Designing a minibinder against an actinomycete ABM domain

How does a binder grip a surface that offers few large greasy side chains? The site on this target, an ABM domain-containing protein from Actinomycetota, is mostly helical and rich in alanine and serine, with charged and polar groups among them. A partner has to fit closely against the small residues while satisfying their polar neighbors.

Target sequence: MYARVTVVQGSPDRIEQGIDSFESAVLPAAKSVDGYKAAFLLADRKTGKGIGITLWESEEARRRGAEAVDHARAATIKAMGGRVPPVEDFEVVASDL

Starting binder, 86 residues: SEDEDDRSAIKGYLFAALITAKQANDEELLRKIKALAKSGGDVDSLSAQAKKIVESAKDPKTKKSIAKLFSMLFPDLRELAERAAQ

The binder meets the site with helices 1 and 4. Each variant is made from the running best, initially the starting binder, and compared with it. All structures and binding effects here come from computation, not from measurement.

In binder helix 1, Ser8 hydrogen-bonds to target His71 and Ala9 rests against target Ala75. Is the Ser8Tyr, Ala9Tyr variant predicted to bind worse than the running best?

Prediction: Yes, far worse. The variant has no reliable modelled placement on the target. Two aromatic rings probably crowd a close approach between helices, though neither mutation can be blamed individually.

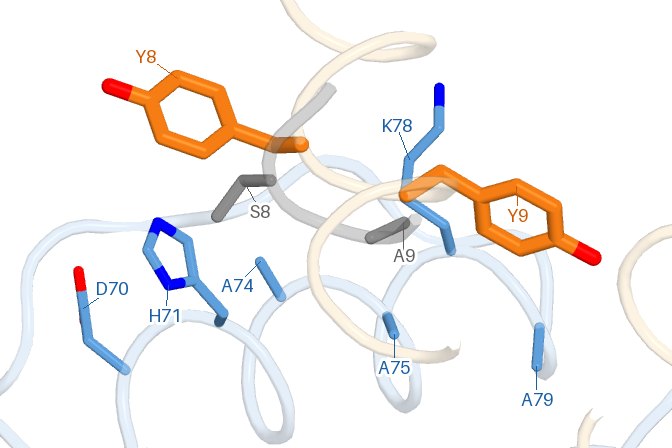
Ser8Tyr and Ala9Tyr near target His71 and Ala75, with old side chains gray, new ones orange and target residues blue. These views use one predicted model apiece and draw its polar contacts as dashes; the text counts only contacts that most of the models share.

Further along helix 1, binder Ala16 sits against target Ala25. Is the Ala16Leu variant predicted to be the better binder?

Prediction: No, it is predicted to be far worse, and its position on the target becomes uncertain. Where two alanines meet, there is probably too little room for leucine.

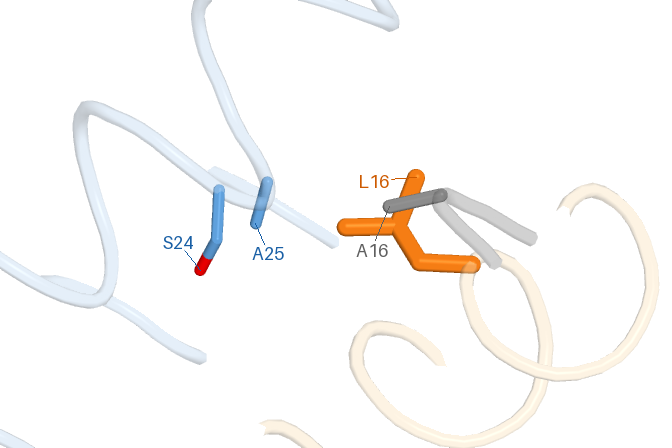
Ala16Leu beside target Ser24 and Ala25.

Binder Ala9 touches target Ala75, while Met72 in helix 4 lies against target Asp20 and Ser21. Are Ala9Tyr and Met72Glu together likely to make the binder stickier?

Prediction: No, likely much less sticky, with no dependable bound arrangement. Tyrosine may crowd Ala75, and glutamate may be repelled by Asp20. Both variants containing Ala9Tyr fare badly, but neither tests it alone.

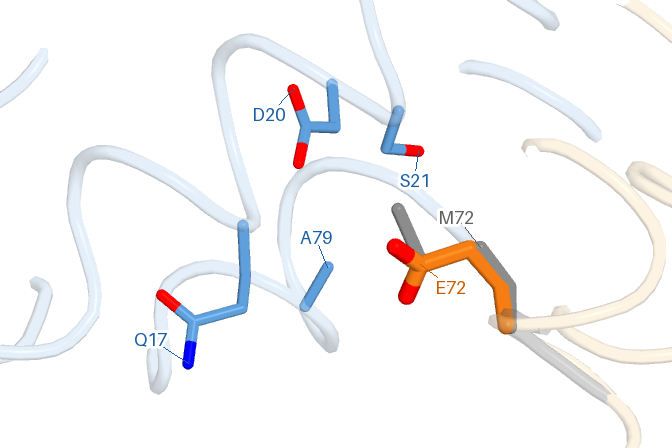
Met72Glu near target Asp20 and Ser21, with the variant laid over the earlier design's pose.

Binder Gln23 in helix 1 grazes target Ser32, and Leu69 in helix 4 nestles against target Ser24 and Ala25. Is the Gln23Tyr, Leu69Tyr variant expected to bind more strongly than the running best?

Prediction: No, it is expected to bind far more weakly, and no trustworthy complex emerges. A longer, rigid ring may not fit leucine's space, although the tyrosine at position 23 could also be responsible.

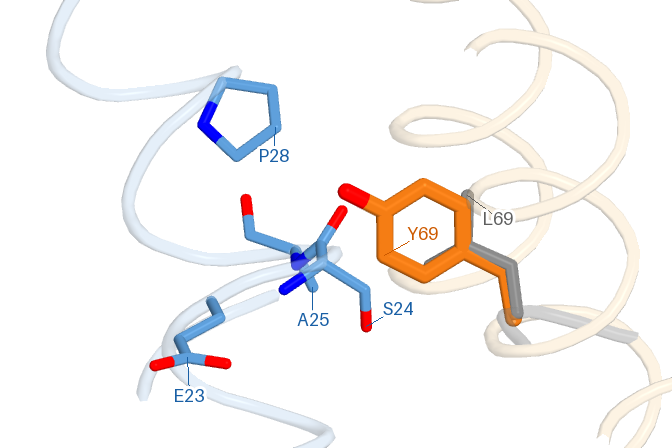
Leu69Tyr near target Ser24, Ala25 and Pro28, superimposed on the earlier design's pose.

Binder Tyr13 in helix 1 lies against target Ser21, Ala25 and Ala75, hydrogen-bonding to Ser21 and the backbone of Ala75. Could Tyr13Phe weaken the predicted interaction?

Prediction: Yes, it likely weakens it greatly, leaving the binding geometry unresolved. Phenylalanine keeps the ring and lacks only the hydroxyl, which suggests that this group's hydrogen bonds anchor the binder between the target's helices.

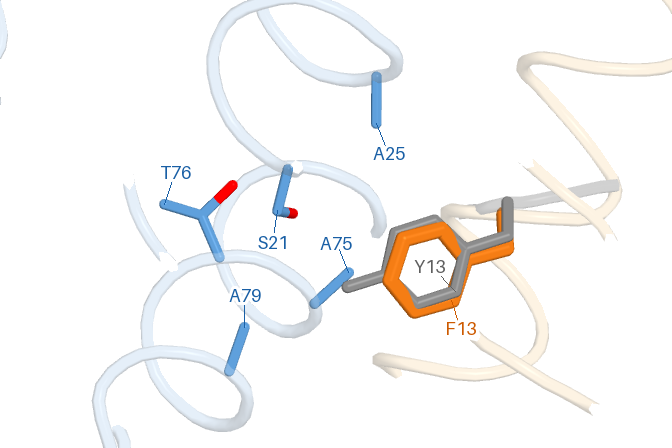
Tyr13Phe among target Ser21, Ala25 and Ala75.

Near the start of helix 1, binder Asp5 contacts Val84 in a target loop. Rank Asp5Thr against the running best: which is predicted to bind more strongly?

Prediction: Neither; they look about equivalent. Thr5 only brushes Val84, while binder Phe15 picks up contact with target Ala29. Aspartate seems to contribute little here, and the starting binder remains the running best.

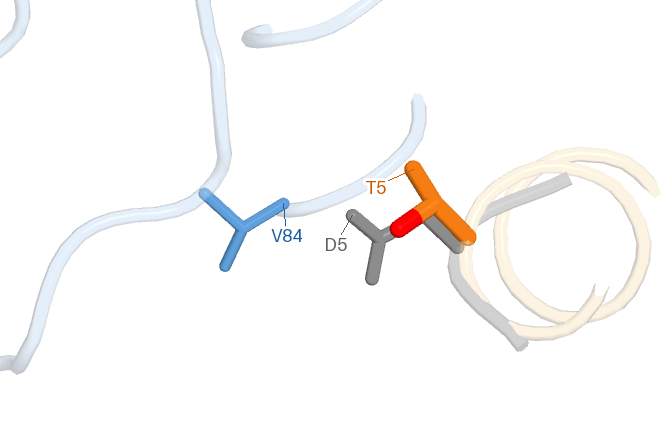
Asp5Thr beside target Val84.

Asp5Glu lengthens the same binder side chain, which touches target Val84, and keeps its charge. Is this variant predicted to bind worse than the running best?

Prediction: No, far better, and it becomes the running best. Glu5 lies along target Lys78, Arg83 and Val84, forms salt bridges with Lys78 and Arg83, and hydrogen-bonds to the Val84 backbone. Binder Glu2 also pairs with Arg83, and Phe15 meets target His71. The extra methylene probably brings the carboxylate to positive charges that aspartate cannot reach and threonine cannot pair with.

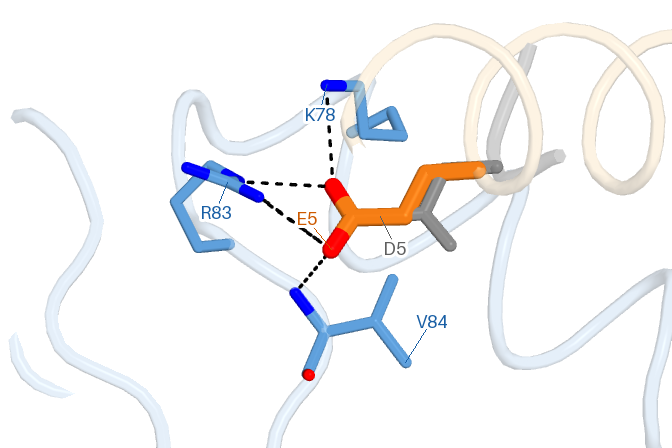
Asp5Glu with target Lys78, Arg83 and Val84.

Binder Glu5 now engages target Lys78, Arg83 and Val84, and Ala16 still touches target Ala25. Is the Glu5Gly, Ala16Thr variant predicted to be the better binder?

Prediction: No, predicted worse. Gly5 only skims Lys78. Thr16 touches target Ala25 and Pro28 and hydrogen-bonds to the Ala25 backbone, but binder Glu2, Ser8 and Ile19 lose their links to target Arg83, His71 and Pro28, respectively. The missing salt bridges plausibly dominate, while threonine's own effect remains unknown.

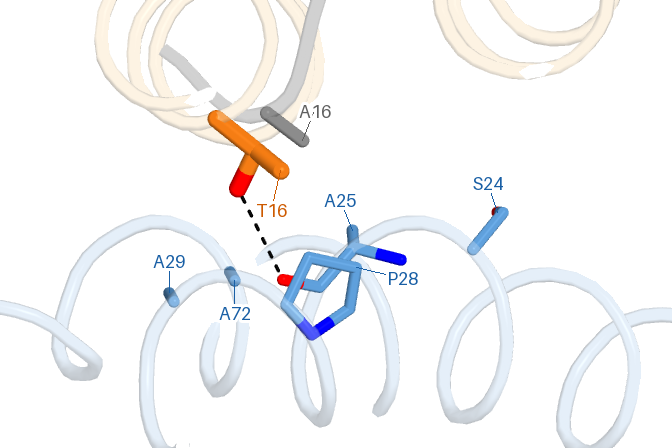
Ala16Thr near target Ala25 and Pro28.

Binder Lys11 in helix 1 leans against target His71. Is Lys11Arg likely to make the binder stickier?

Prediction: No, likely less sticky. Arg11 still contacts His71, though binder Phe15 no longer does. The charge is unchanged, so the broad guanidinium group may fit less well than lysine's slender chain, but the contacts do not settle this.

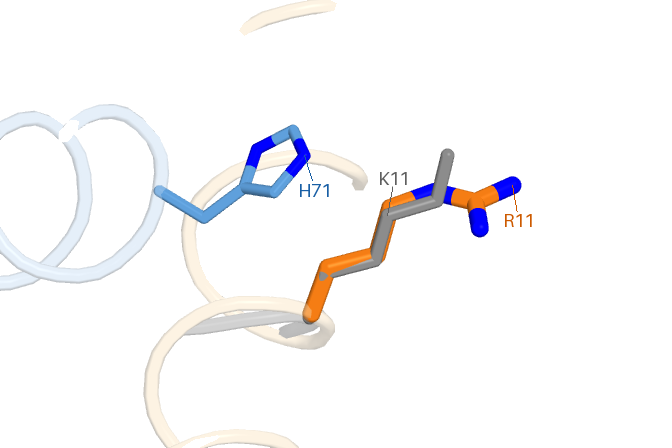
Lys11Arg beside target His71.

Ser1, in the loop at the binder's N-terminus, makes glancing contact with target Arg83. Is the Ser1Gly variant expected to be a stronger binder than the running best?

Prediction: No, it is expected to be far weaker. Gly1 has no lasting target contact, binder Glu5 loses target Lys78, and binder Phe15 shifts from target His71 to Ala29 and Ala68. Glycine may loosen the start of helix 1, although these changes do not fully explain so large a drop.

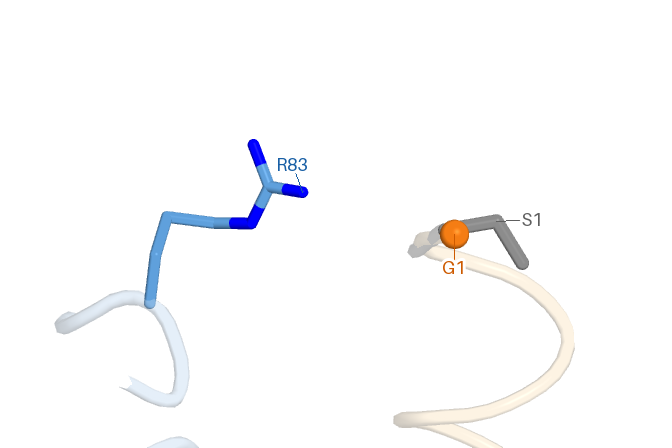
Ser1Gly near target Arg83.

Lys11Thr replaces the binder lysine that leans on target His71 with a short, neutral residue. Could it weaken the predicted interaction?

Prediction: Yes, it likely weakens it sharply, and the variant finds no convincing placement. Threonine may fall short of His71, and its branching suits helices less well. Taken with the arginine result, this suggests that both length and shape matter here.

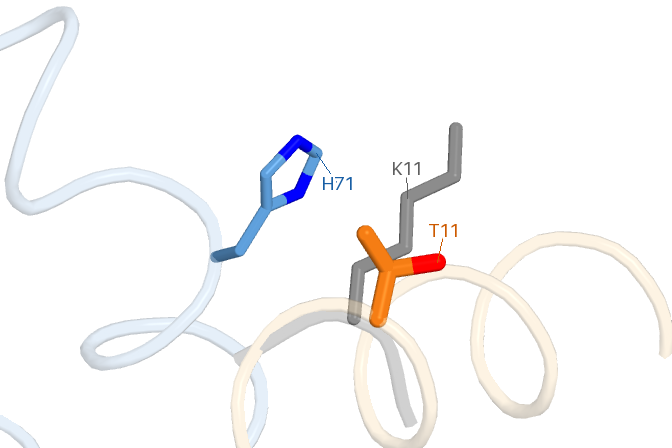
Lys11Thr near target His71, with the variant overlaid on the earlier design's pose.

In helix 4, binder Lys68 contacts target Asp20 and forms a salt bridge with it. Rank Lys68Asp against the running best: which is predicted to bind more strongly?

Prediction: The running best appears stronger. Asp68 has only fleeting contact with target Ser24, and binder Met72 loses target Ser21. Reversing the charge probably turns attraction to Asp20 into repulsion.

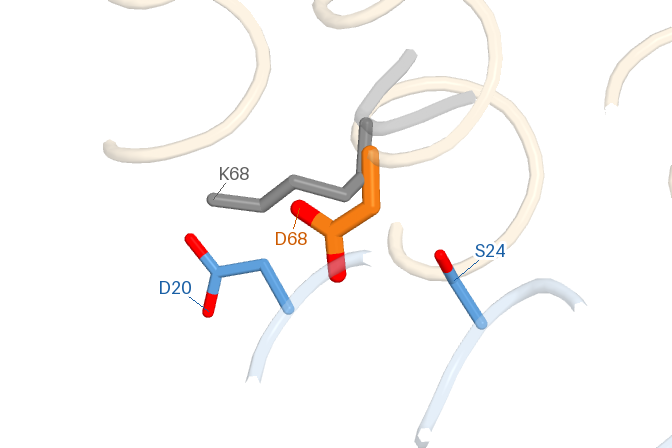
Lys68Asp near target Asp20 and Ser24.

Binder Phe15 in helix 1 rests on target His71. Is the Phe15Asn variant predicted to bind worse than the running best?

Prediction: No, better, and Phe15Asn joins Asp5Glu in the running best. Asn15 makes no consistent target contact, so no new interaction explains the gain. The phenylalanine changes partners between variants, hinting that it has no snug seat and that a small polar residue suits this position better.

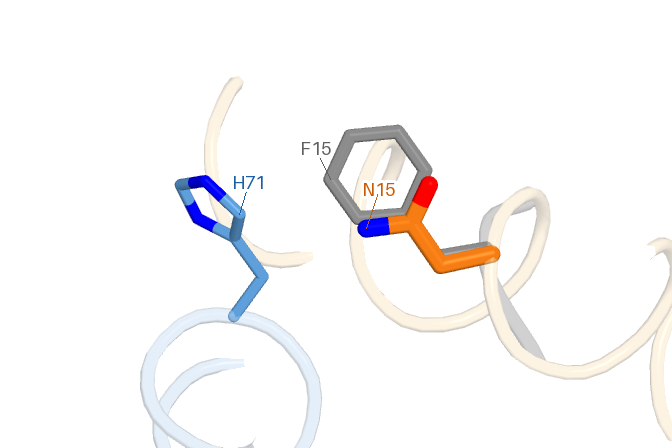
Phe15Asn near target His71.

Binder Ser65 and Asp76, both in helix 4, have no persistent contact with the target. Is the Ser65Glu, Asp76Phe variant predicted to be the better binder?

Prediction: Yes, predicted far better, and both mutations are carried forward. Glu65 brushes target Ser24, while Phe76 and binder Ala9 now lie against target Lys78. The gain comes even though binder Lys68 loses its salt bridge to target Asp20 and Leu69 loses target Ala25. A ring covering the hydrocarbon stem of Lys78 is a plausible reason, but the two mutations cannot be credited separately.

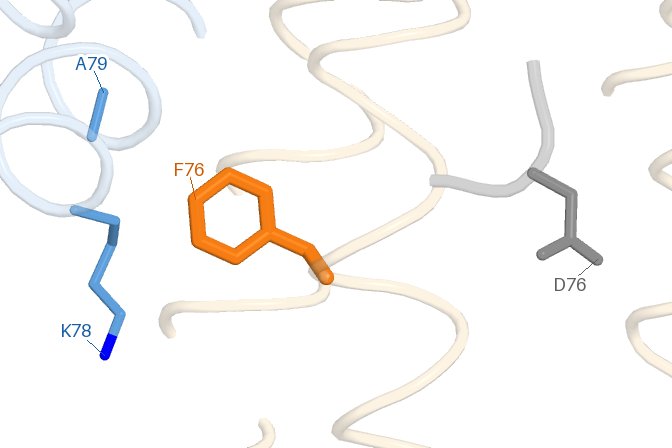
Asp76Phe near target Lys78 and Ala79, with the old binder laid over the new pose.

Binder Ser39 lies in a loop and makes no regular target contact. Is Ser39Ala likely to make the binder stickier?

Prediction: No, likely about unchanged, and the running best stands. Ala39 also stays clear of the target, so removing this hydroxyl presumably leaves the interface undisturbed.

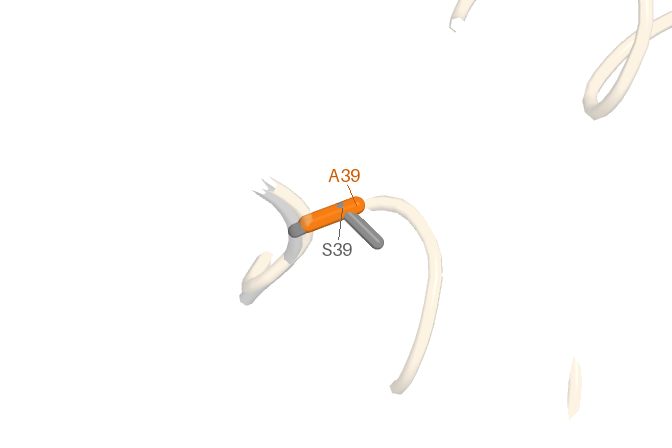
Ser39Ala, with no target residue near enough to be drawn.

Binder Asp6 in helix 1 forms a salt bridge with target Lys78, and Phe76 lies against the same lysine. Is the Asp6Asn, Phe76Ile variant expected to bind more strongly than the running best?

Prediction: No, it is expected to be about equivalent, and neither mutation is kept. Asn6 hydrogen-bonds to Lys78 and Ile76 rests against it. Binder Glu5 and Ala9 lose that lysine, but Glu79 gains a salt bridge to it, and Lys68 pairs again with target Asp20. These exchanges may cancel, suggesting that Lys78 accepts several arrangements of partners.

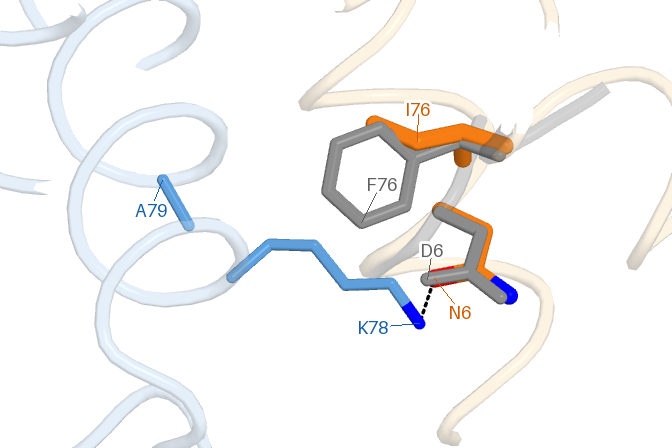
Asp6Asn and Phe76Ile near target Lys78 and Ala79.

The best design overall carries Asp5Glu, Phe15Asn, Ser65Glu and Asp76Phe. It is predicted to bind far better than the starting binder, with a confidently modelled interface.

Final sequence: SEDEEDRSAIKGYLNAALITAKQANDEELLRKIKALAKSGGDVDSLSAQAKKIVESAKDPKTKKEIAKLFSMLFPFLRELAERAAQ

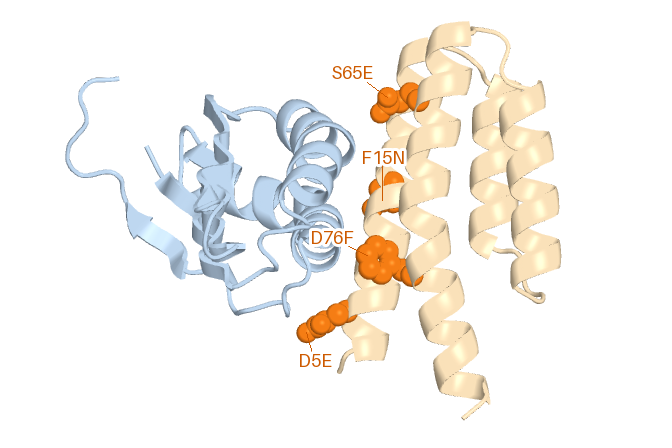
The final complex, with the target pale blue, the binder pale orange and side chains that differ from the start as orange spheres.

What does this target want from a binder? In helix 1, the predictions favor tyrosine at position 13, with its hydroxyl serving target Ser21 and the Ala75 backbone, and glutamate at position 5, long enough to reach target Lys78 and Arg83. They favor lysine at 11 against target His71, serine at 1, and asparagine over phenylalanine at 15. Small residues at binder positions 8, 9 and 16 appear to suit the close approach to target His71, Ala75 and Ala25, while Ile19 covers target Pro28 and Ala29.

In helix 4, the favored design keeps Leu69 and Met72 against the target helix bearing Asp20, Ser21 and Ser24. It prefers lysine to aspartate at 68, although the salt bridge itself seems dispensable. It also includes Glu65 and places a hydrophobic residue at 76 against target Lys78, with binder Asp6 as a further partner for that lysine. The predictions argue against bulky side chains where the helices meet closely, acidic groups facing target Asp20, glycine at the binder's N-terminus, and loss of the Tyr13 hydroxyl.